Our target was a DUF2442 domain-containing protein from Massilia, and our binder was a minibinder of 71 residues. Everything I describe, from the poses to the verdicts, came out of a computer model; none of it was measured at the bench.

The target's sequence: MDGIYFSCADVTSLSPHGFWLQCGEEELYLPFVEFPVFEHATIAQICRVRCVSTGRVYWPELDVDLTLEAIRNPMAYPRDSMNYDC

The starting design's sequence: MLSKKEILEEFKKEDPNGLNIWEEEGDIWIALVIVDGEEYEFIFKSSDIENLTIKELLKEMIKRAKELENQ

The two are predicted to dock like this:
């Protein structure tokens, strides 16, 4: 047992319209239209992402906490619990 | 449910100068930009681009690509 190893989230690529996040074997797309907090963020701020628990990721410089389910289905996930109302 | 390839193709329709960047080895980034139907590839260190927004980087890459066309 490796104990604690959290290489579960990496930003793999970016475009002017959104970015891709690799979580385990899954690559998820975060469009800026659905997640506007990232639209004016620097490349470093977007790329500095951590796994905080199974199925949750956090951007410390932006103070954004998202579940993978919210990324997969942004229209279905409750937005009032997310810090992206900017 | 669009794949990454399909999403990138839609971006070319909306923004013909599309940009896609990715990290290769932790400190190296590769940027692809399309200018006048031609693809250009640029290589950066993270320190060179990390404080830019992606849109700011796109503007710089389009400028560099046009300079290469005029050489």
């Amino acid at each position: 047992m490796d104990g604690i190893y959290f290489s579960c989230a990496d930003v793999t690529s970016l475009s002017p319209h959104g970015f891709w996040l690799q979580c385990g074997e899954e690559e998820l797309y975060l469009p800026f239209v659905e997640f506007p907090v990232f639209e004016h963020a620097t490349i470093a701020q977007i790329c500095r992402v951590r796994c905080v628990s199974t199925g949750r990721v956090y951007w410390p410089e932006l103070d954004v906490d998202l579940t993978l389910e919210a990324i997969r289905n942004p229209m279905a996930y409750p937005r009032d619990s997310m810090n992206y109302d900017c | 449910m669009l794949s990454k390839k399909e999403i990138l193709e839609e971006f070319k329709k909306e923004d013909p100068n599309g940009l896609n960047i990715w990290e290769e080895e932790g400190d190296i980034w590769i940027a692809l930009v399309i200018v006048d139907g031609e693809e250009y590839e640029f290589i950066f260190k993270s320190s060179d681009i990390e404080n830019l927004t992606i849109k700011e980087l796109l503007k710089e890459m389009i400028k560099r690509a046009k300079e290469l066309e005029n050489q």

The starting design lay across the target with two helices, a strand and a loop. On its first helix, I7, L8 and F11 covered the target's aromatic residues W20 and Y29, while K4 formed a salt bridge with the target's E27 and a hydrogen bond to S13. On the first strand, I21 shared a backbone hydrogen bond with the target's L14, and L19 rested on P16. W29, on the next strand, reached L14 and C47. Further along, the loop from I49 to T53 followed target residues H40 to A44, with backbone hydrogen bonds from E50 and L52. The second helix set I54 and L58 against P16, L57 against I43, and K55 in a salt bridge with E39.

Each mutant was compared with the best design so far, which at first was this one.

## F11Q with I54F

The first mutant carried two replacements, F11Q on the first helix and I54F on the second. Judged against the starting design, its hold on the target was predicted to be looser, so the start stayed in place. F11 had lain against the target's S15, H17, W20 and Y29; Q11 hydrogen-bonded to S15 and Y29 but lost touch with H17 and W20. F54 kept L14, S15 and P16 and let go of F32. Away from the replacements, L19 lost P16 and K55 lost its salt bridge with E39. Perhaps the bulky ring at 54 fitted poorly, but the pair can't be separated here.

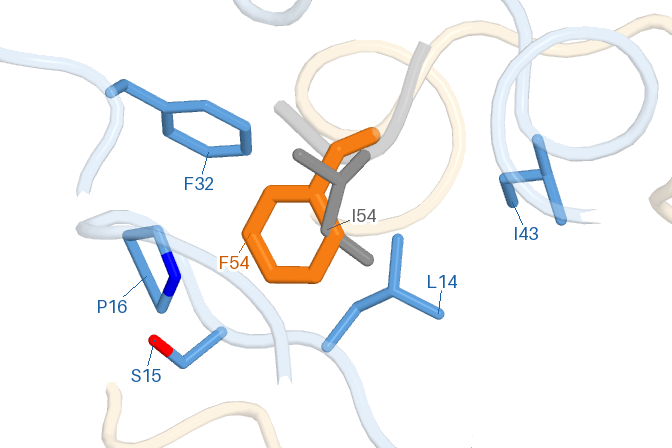
I54F in close-up, with the old side chain in gray, the new one in orange and the target's L14, S15, P16, F32 and I43 in blue. Only one of the repeated predictions is pictured each time, with dashes for its possible hydrogen bonds; a bond that most other predictions lack is treated as absent in the text.

## L8F with G18T

Next came L8F on the first helix and G18T at the start of the first strand. This mutant was predicted to bind the target better, and it became the best design so far. The contacts don't tell us why. L8 had touched the target's W20, yet F8 held no lasting contact with the target at all. G18 had made none either, and T18 only grazed P16 and H17. The benefit, if real, may lie in something a contact list doesn't show, and we can't say which replacement brought it.

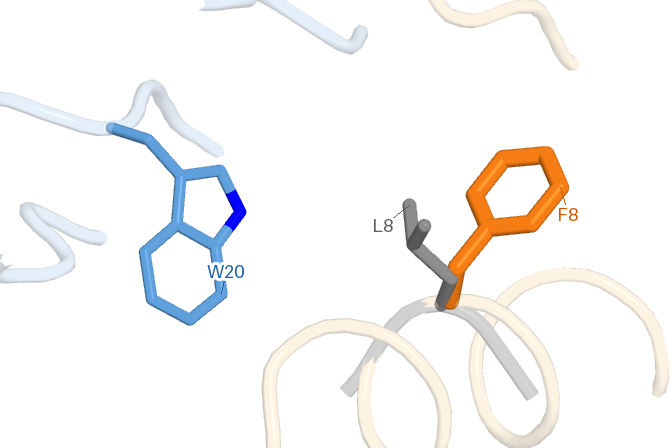
L8F in close-up, beside the target's W20.

## E23L with I54M

Here E23L changed the first strand and I54M returned to the second helix. Versus the best design so far, this mutant was probably an equally good binder, according to the model, and it was not carried forward. L23 brushed the target's T12 just as lightly as E23 had. M54 stayed on L14, S15 and P16, and swapped F32 for I43. Methionine is nonpolar like isoleucine, which probably helped it keep most of this greasy patch. Losing F32 was evidently not ruinous by itself.

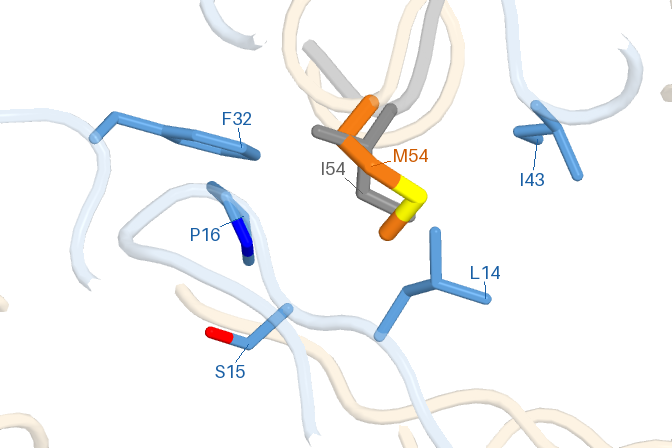
I54M in close-up, with the target's L14, S15, P16, F32 and I43.

## N20L

This mutant had a single replacement, N20L, on the first strand. Per the model, it probably boosted affinity for the target, and it became the best design so far. N20 had only skimmed the target's S13, L14 and S15. L20 settled against W20 instead, and K4 picked up a hydrogen bond to S13. With nothing else changed, the predicted gain belongs to this replacement. The likely reason is polarity: a nonpolar leucine suits the broad aromatic face of tryptophan better than a polar asparagine does.

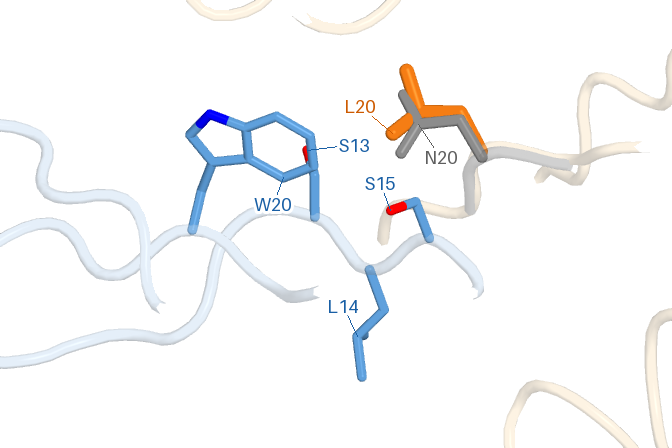
N20L in close-up, with the target's S13, L14, S15 and W20.

## D15N with E23P

Now D15N, in the loop after the first helix, was paired with E23P on the first strand. Together they seemed, in the prediction, to enhance affinity, and both were carried forward. D15 had hydrogen-bonded to the target's H17, whereas N15 made only light contact with it. P23 did more than E23 had, moving from a faint touch on T12 to a proper contact. E50 also gained a backbone hydrogen bond with I43. The fuller contact at T12 may have helped, but the two replacements were never tested apart.

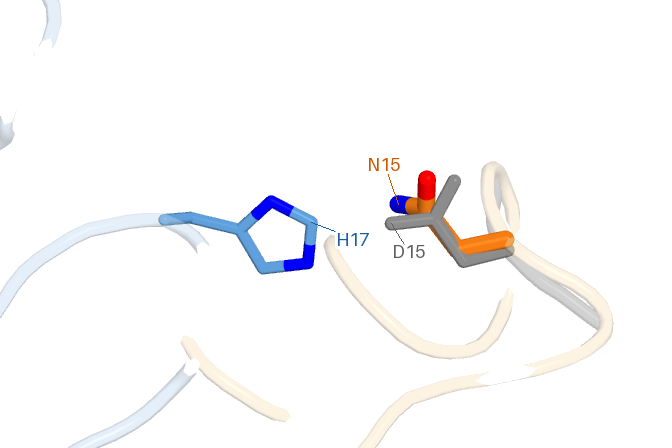
D15N in close-up, next to the target's H17.

## L19A with L20F

Two neighbors on the first strand changed next, L19A and L20F. The predicted effect on affinity was detrimental, so the best design so far kept both leucines. L19 had sat on the target's P16; A19 made only slight contact with L14, S15 and P16. F20 held on to W20 and added S13. Meanwhile K4 lost its hydrogen bond to S13 and its contacts with S13 and W20, though W22 gained S13. Alanine's small side chain probably covered P16 less well, but F20 may have contributed by displacing K4.

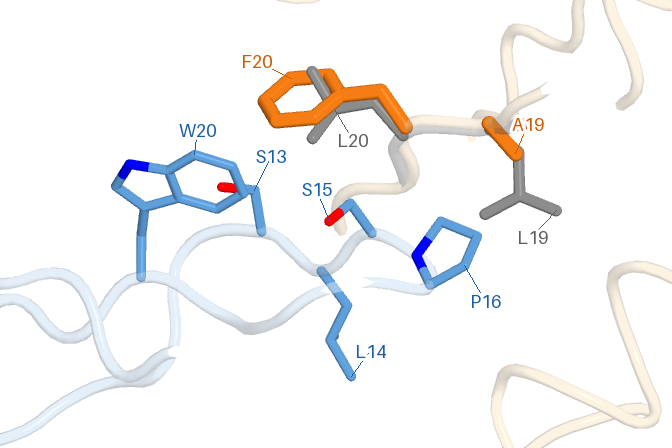
L19A and L20F in close-up, with the target's S13, L14, S15, P16 and W20.

## F11Q with F44L

F11Q came back, this time with F44L on the third strand. Judged against the best design so far, this mutant's hold on the target was predicted to be firmer, and it took over as the new best. F11 had been lying against the target's S15, H17 and Y29. Q11 hydrogen-bonded to S15 and Y29 and stayed in contact with H17. Position 44 touched nothing on the target before or after. Elsewhere, L57 gained I43, while I21 and the backbone of E50 lost it.

A polar glutamine plausibly suits these polar neighbors. Still, F11Q had fared poorly beside I54F in an earlier background, and F44L may have mattered within the binder itself.

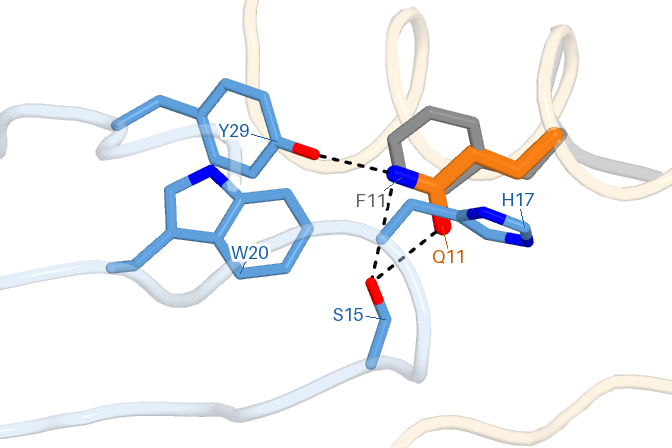
F11Q in close-up, with the target's S15, H17, W20 and Y29.

## T53E with K55G

This mutant joined T53E, in the loop, to K55G on the second helix. It was predicted to bind the target about as well as the best design so far, which stayed unchanged. T53 had touched the target's H40 and A41; E53 kept H40, with a hydrogen bond, and dropped A41. K55 had leaned on P16 and formed a salt bridge with E39, and G55 did neither. E50 gained a backbone hydrogen bond with I43 as L57 lost its contact there. Glycine has no side chain to offer, so the salt bridge may count for little, or the new bonds may have made up for it.

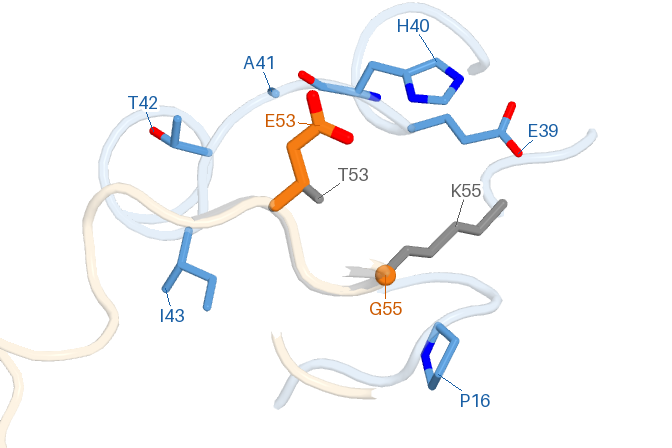
T53E and K55G in close-up, with the target's P16, E39, H40, A41, T42 and I43.

## K4T with E50R

K4T on the first helix was combined with E50R in the loop. Versus the best design so far, the model made this mutant probably the weaker binder, and it was dropped. K4 had hydrogen-bonded to the target's S13, touched S13 and W20, and paired with E27. T4 found hydrogen bonds to W20 and E27 and still touched W20, but lost S13. R50 kept the backbone hydrogen bond with A44 without the side-chain contact. L20 and W22 gained S13 and I21 gained I43, while L57 lost I43. Threonine carries no charge, so the salt bridge with E27 was gone, which is a likely part of the cost.

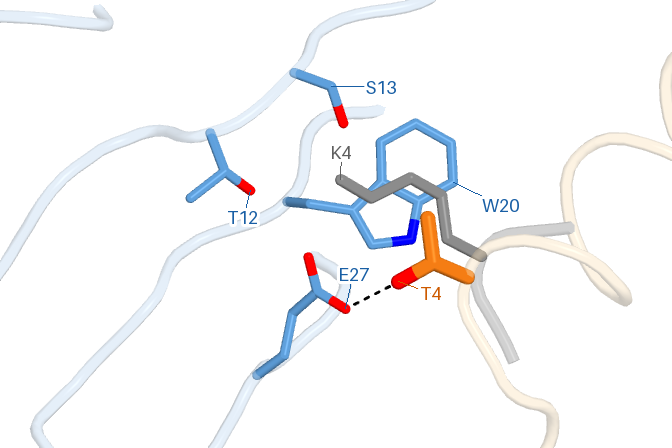
K4T in close-up, with the target's T12, S13, W20 and E27.

## E50D with N51H

Two adjacent loop residues were replaced here, E50D and N51H. Per the model, the pair probably did not alter affinity for the target, and the best design so far stood. The contacts agreed. D50 kept both the backbone hydrogen bond with the target's A44 and the contact beside it, and H51 skimmed T42 just as N51 had. Aspartate has the same charge as glutamate and is only a little shorter, so a small effect is no surprise.

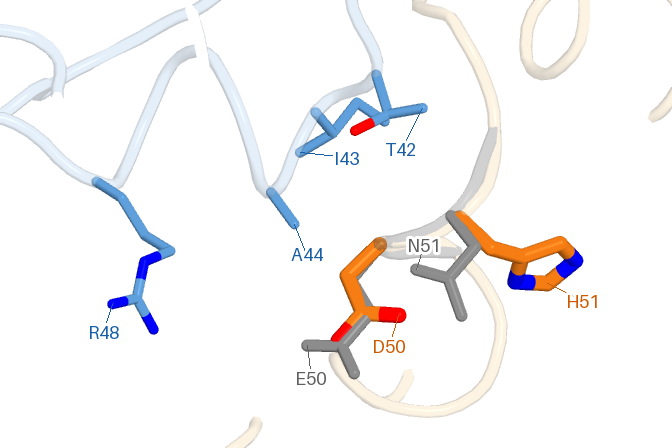
E50D and N51H in close-up, with the target's T42, I43, A44 and R48.

## I21L with T53Y

I21L on the first strand came with T53Y in the loop. The two seemed to leave predicted affinity intact, and neither was kept. L21 preserved the backbone hydrogen bond with the target's L14, but its side chain moved from L14 to I43. Y53 stayed on H40 and A41 and added T42. Around them the contacts with I43 reshuffled: E50's backbone and I54 gained it, W29 and L57 lost it. Leucine and isoleucine are equally greasy and alike in size, which probably explains the easy exchange at 21.

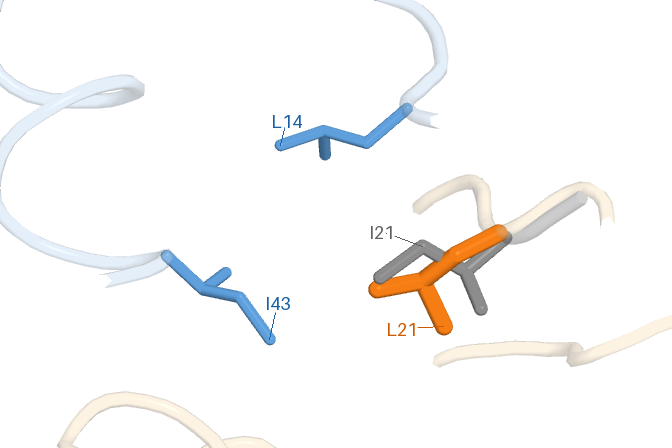
I21L in close-up, with the target's L14 and I43.

## K4E

Position 4 was replaced again, now alone, with K4E. The predicted effect on affinity was detrimental, and K4 remained. E4 kept the hydrogen bond to the target's S13 and the contact with W20, and W22 gained S13. What changed most was the charge. K4 had formed a salt bridge with E27, and E4 put a second negative charge close by. Repulsion between like charges is the probable reason, and since nothing else was replaced, the predicted loss can be laid to this position.

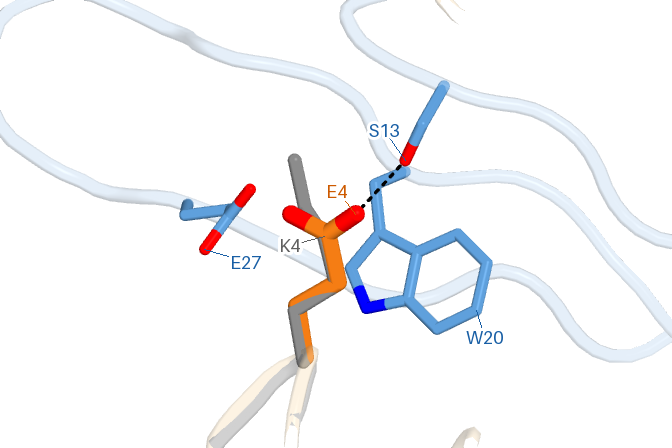
K4E in close-up, the old binder laid onto the new pose, with the target's S13, W20 and E27.

## E50K with I54L

Next were E50K in the loop and I54L on the second helix. This mutant's hold on the target was predicted to be neither firmer nor looser than that of the best design so far, which was retained. K50 kept its backbone hydrogen bond with the target's A44 but lost the side-chain contact. L54 held L14, S15 and P16 and let F32 go, much as M54 had. I21 gained I43, L57 lost it, and K55 came away from P16. Another nonpolar side chain of similar size was apparently good enough at 54.

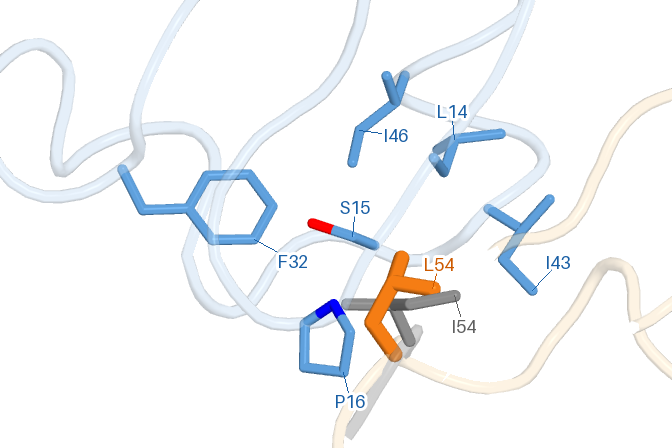
I54L in close-up, with the target's L14, S15, P16, F32, I43 and I46.

## P23K with L57K

Two lysines went in here, P23K on the first strand and L57K on the second helix. The mutant was predicted to bind the target worse, and the best design so far held its place. P23 had lightly touched the target's V11 and T12; K23 formed a backbone hydrogen bond with T12. L57 had rested on I43, and K57 hardly met it. W22 gained S13 and I54 gained I43, while W29 lost I43. A charged lysine is a poor partner for a nonpolar isoleucine, so L57K is a reasonable suspect, though P23K was never cleared.

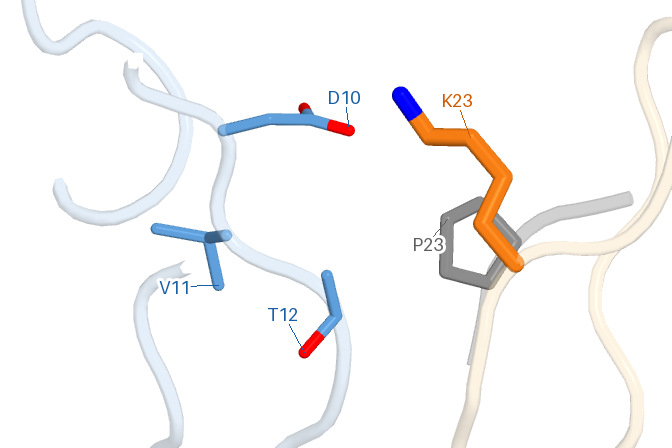
P23K in close-up, with the target's D10, V11 and T12.

## I49P

A single replacement followed in the loop, I49P. Versus the best design so far, this was probably the weaker binder, by the model's reckoning, and I49 stayed. I49 had sat firmly against the target's I43, and P49 made only marginal contact. K4 gained a hydrogen bond to T12 and W22 gained S13, but K55 lost P16. Proline offers a smaller nonpolar surface than isoleucine, which probably left I43 less well covered. The new contacts elsewhere did not make up for it.

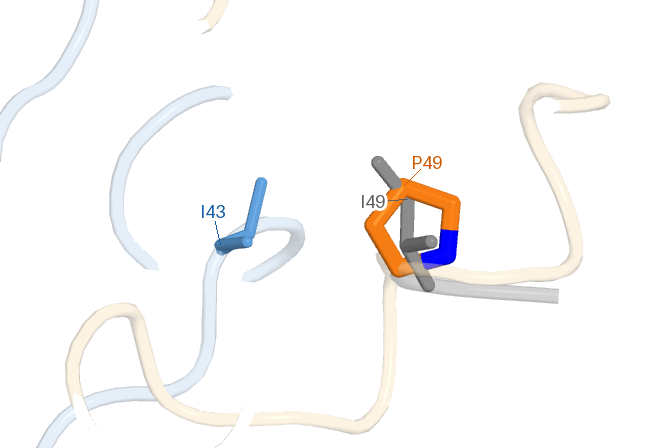
I49P in close-up, beside the target's I43.

## T18K with E50Q

This mutant combined T18K on the first strand with E50Q in the loop. Per the model, it probably lowered affinity for the target, and by a large margin, so it was not adopted. T18 had grazed the target's P16 and H17, and K18 grazed H17 alone. Q50 kept everything E50 had with A44 and added a hydrogen bond from its own backbone to T42. The losses came elsewhere: K4's hydrogen bond to S13, Q11's to Y29, and K55's contact with P16. I21 gained I43 and W22 gained S13. Those lost polar contacts may be part of the story, but they hardly account for so large a drop, and the pair leaves the blame open.

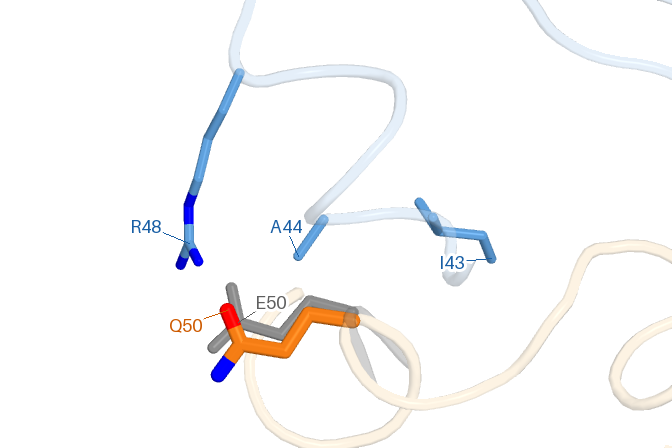
E50Q in close-up, with the target's I43, A44 and R48.

## The final design

The overall best was the mutant that brought in F11Q and F44L. It also carried L8F, D15N, G18T, N20L and E23P, and was predicted to bind far better than the starting design.

The final design's sequence: MLSKKEIFEEQKKENPNTLLIWPEEGDIWIALVIVDGEEYEFILKSSDIENLTIKELLKEMIKRAKELENQ

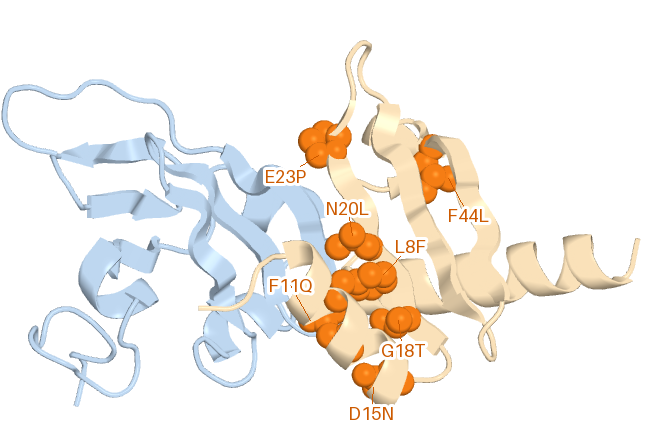
The whole final complex, with the target in pale blue, the binder in pale orange and the side chains that differ from the start as orange spheres.

## What this target wants from a binder

The predictions favor a positive charge at binder position 4, facing the target's E27. K4E alone was predicted to weaken binding, and K4T, though paired with E50R, pointed the same way. They also favor a nonpolar side chain at 20, where leucine covered W20. At 49 they favor isoleucine over proline against I43.

Other lessons are softer. Position 54 accepted isoleucine, methionine and leucine over L14, S15 and P16, while phenylalanine appeared only in a losing pair. Position 57 probably wants a nonpolar residue facing I43, and 19 one large enough to cover P16. Glutamine at 11 can hydrogen-bond to S15 and Y29, but its predicted fortunes changed with its companions and background.

The backbone hydrogen bonds with L14, I43 and A44 ran through much of the interface, and I21 could become leucine without a predicted cost. Positions 50 and 53 took varied side chains in several ties, although E50R and E50Q each appeared in a losing pair. What the predictions advise against is a negative charge near E27, trimming the nonpolar cover over I43 and, more tentatively, lysine at 18 or 57.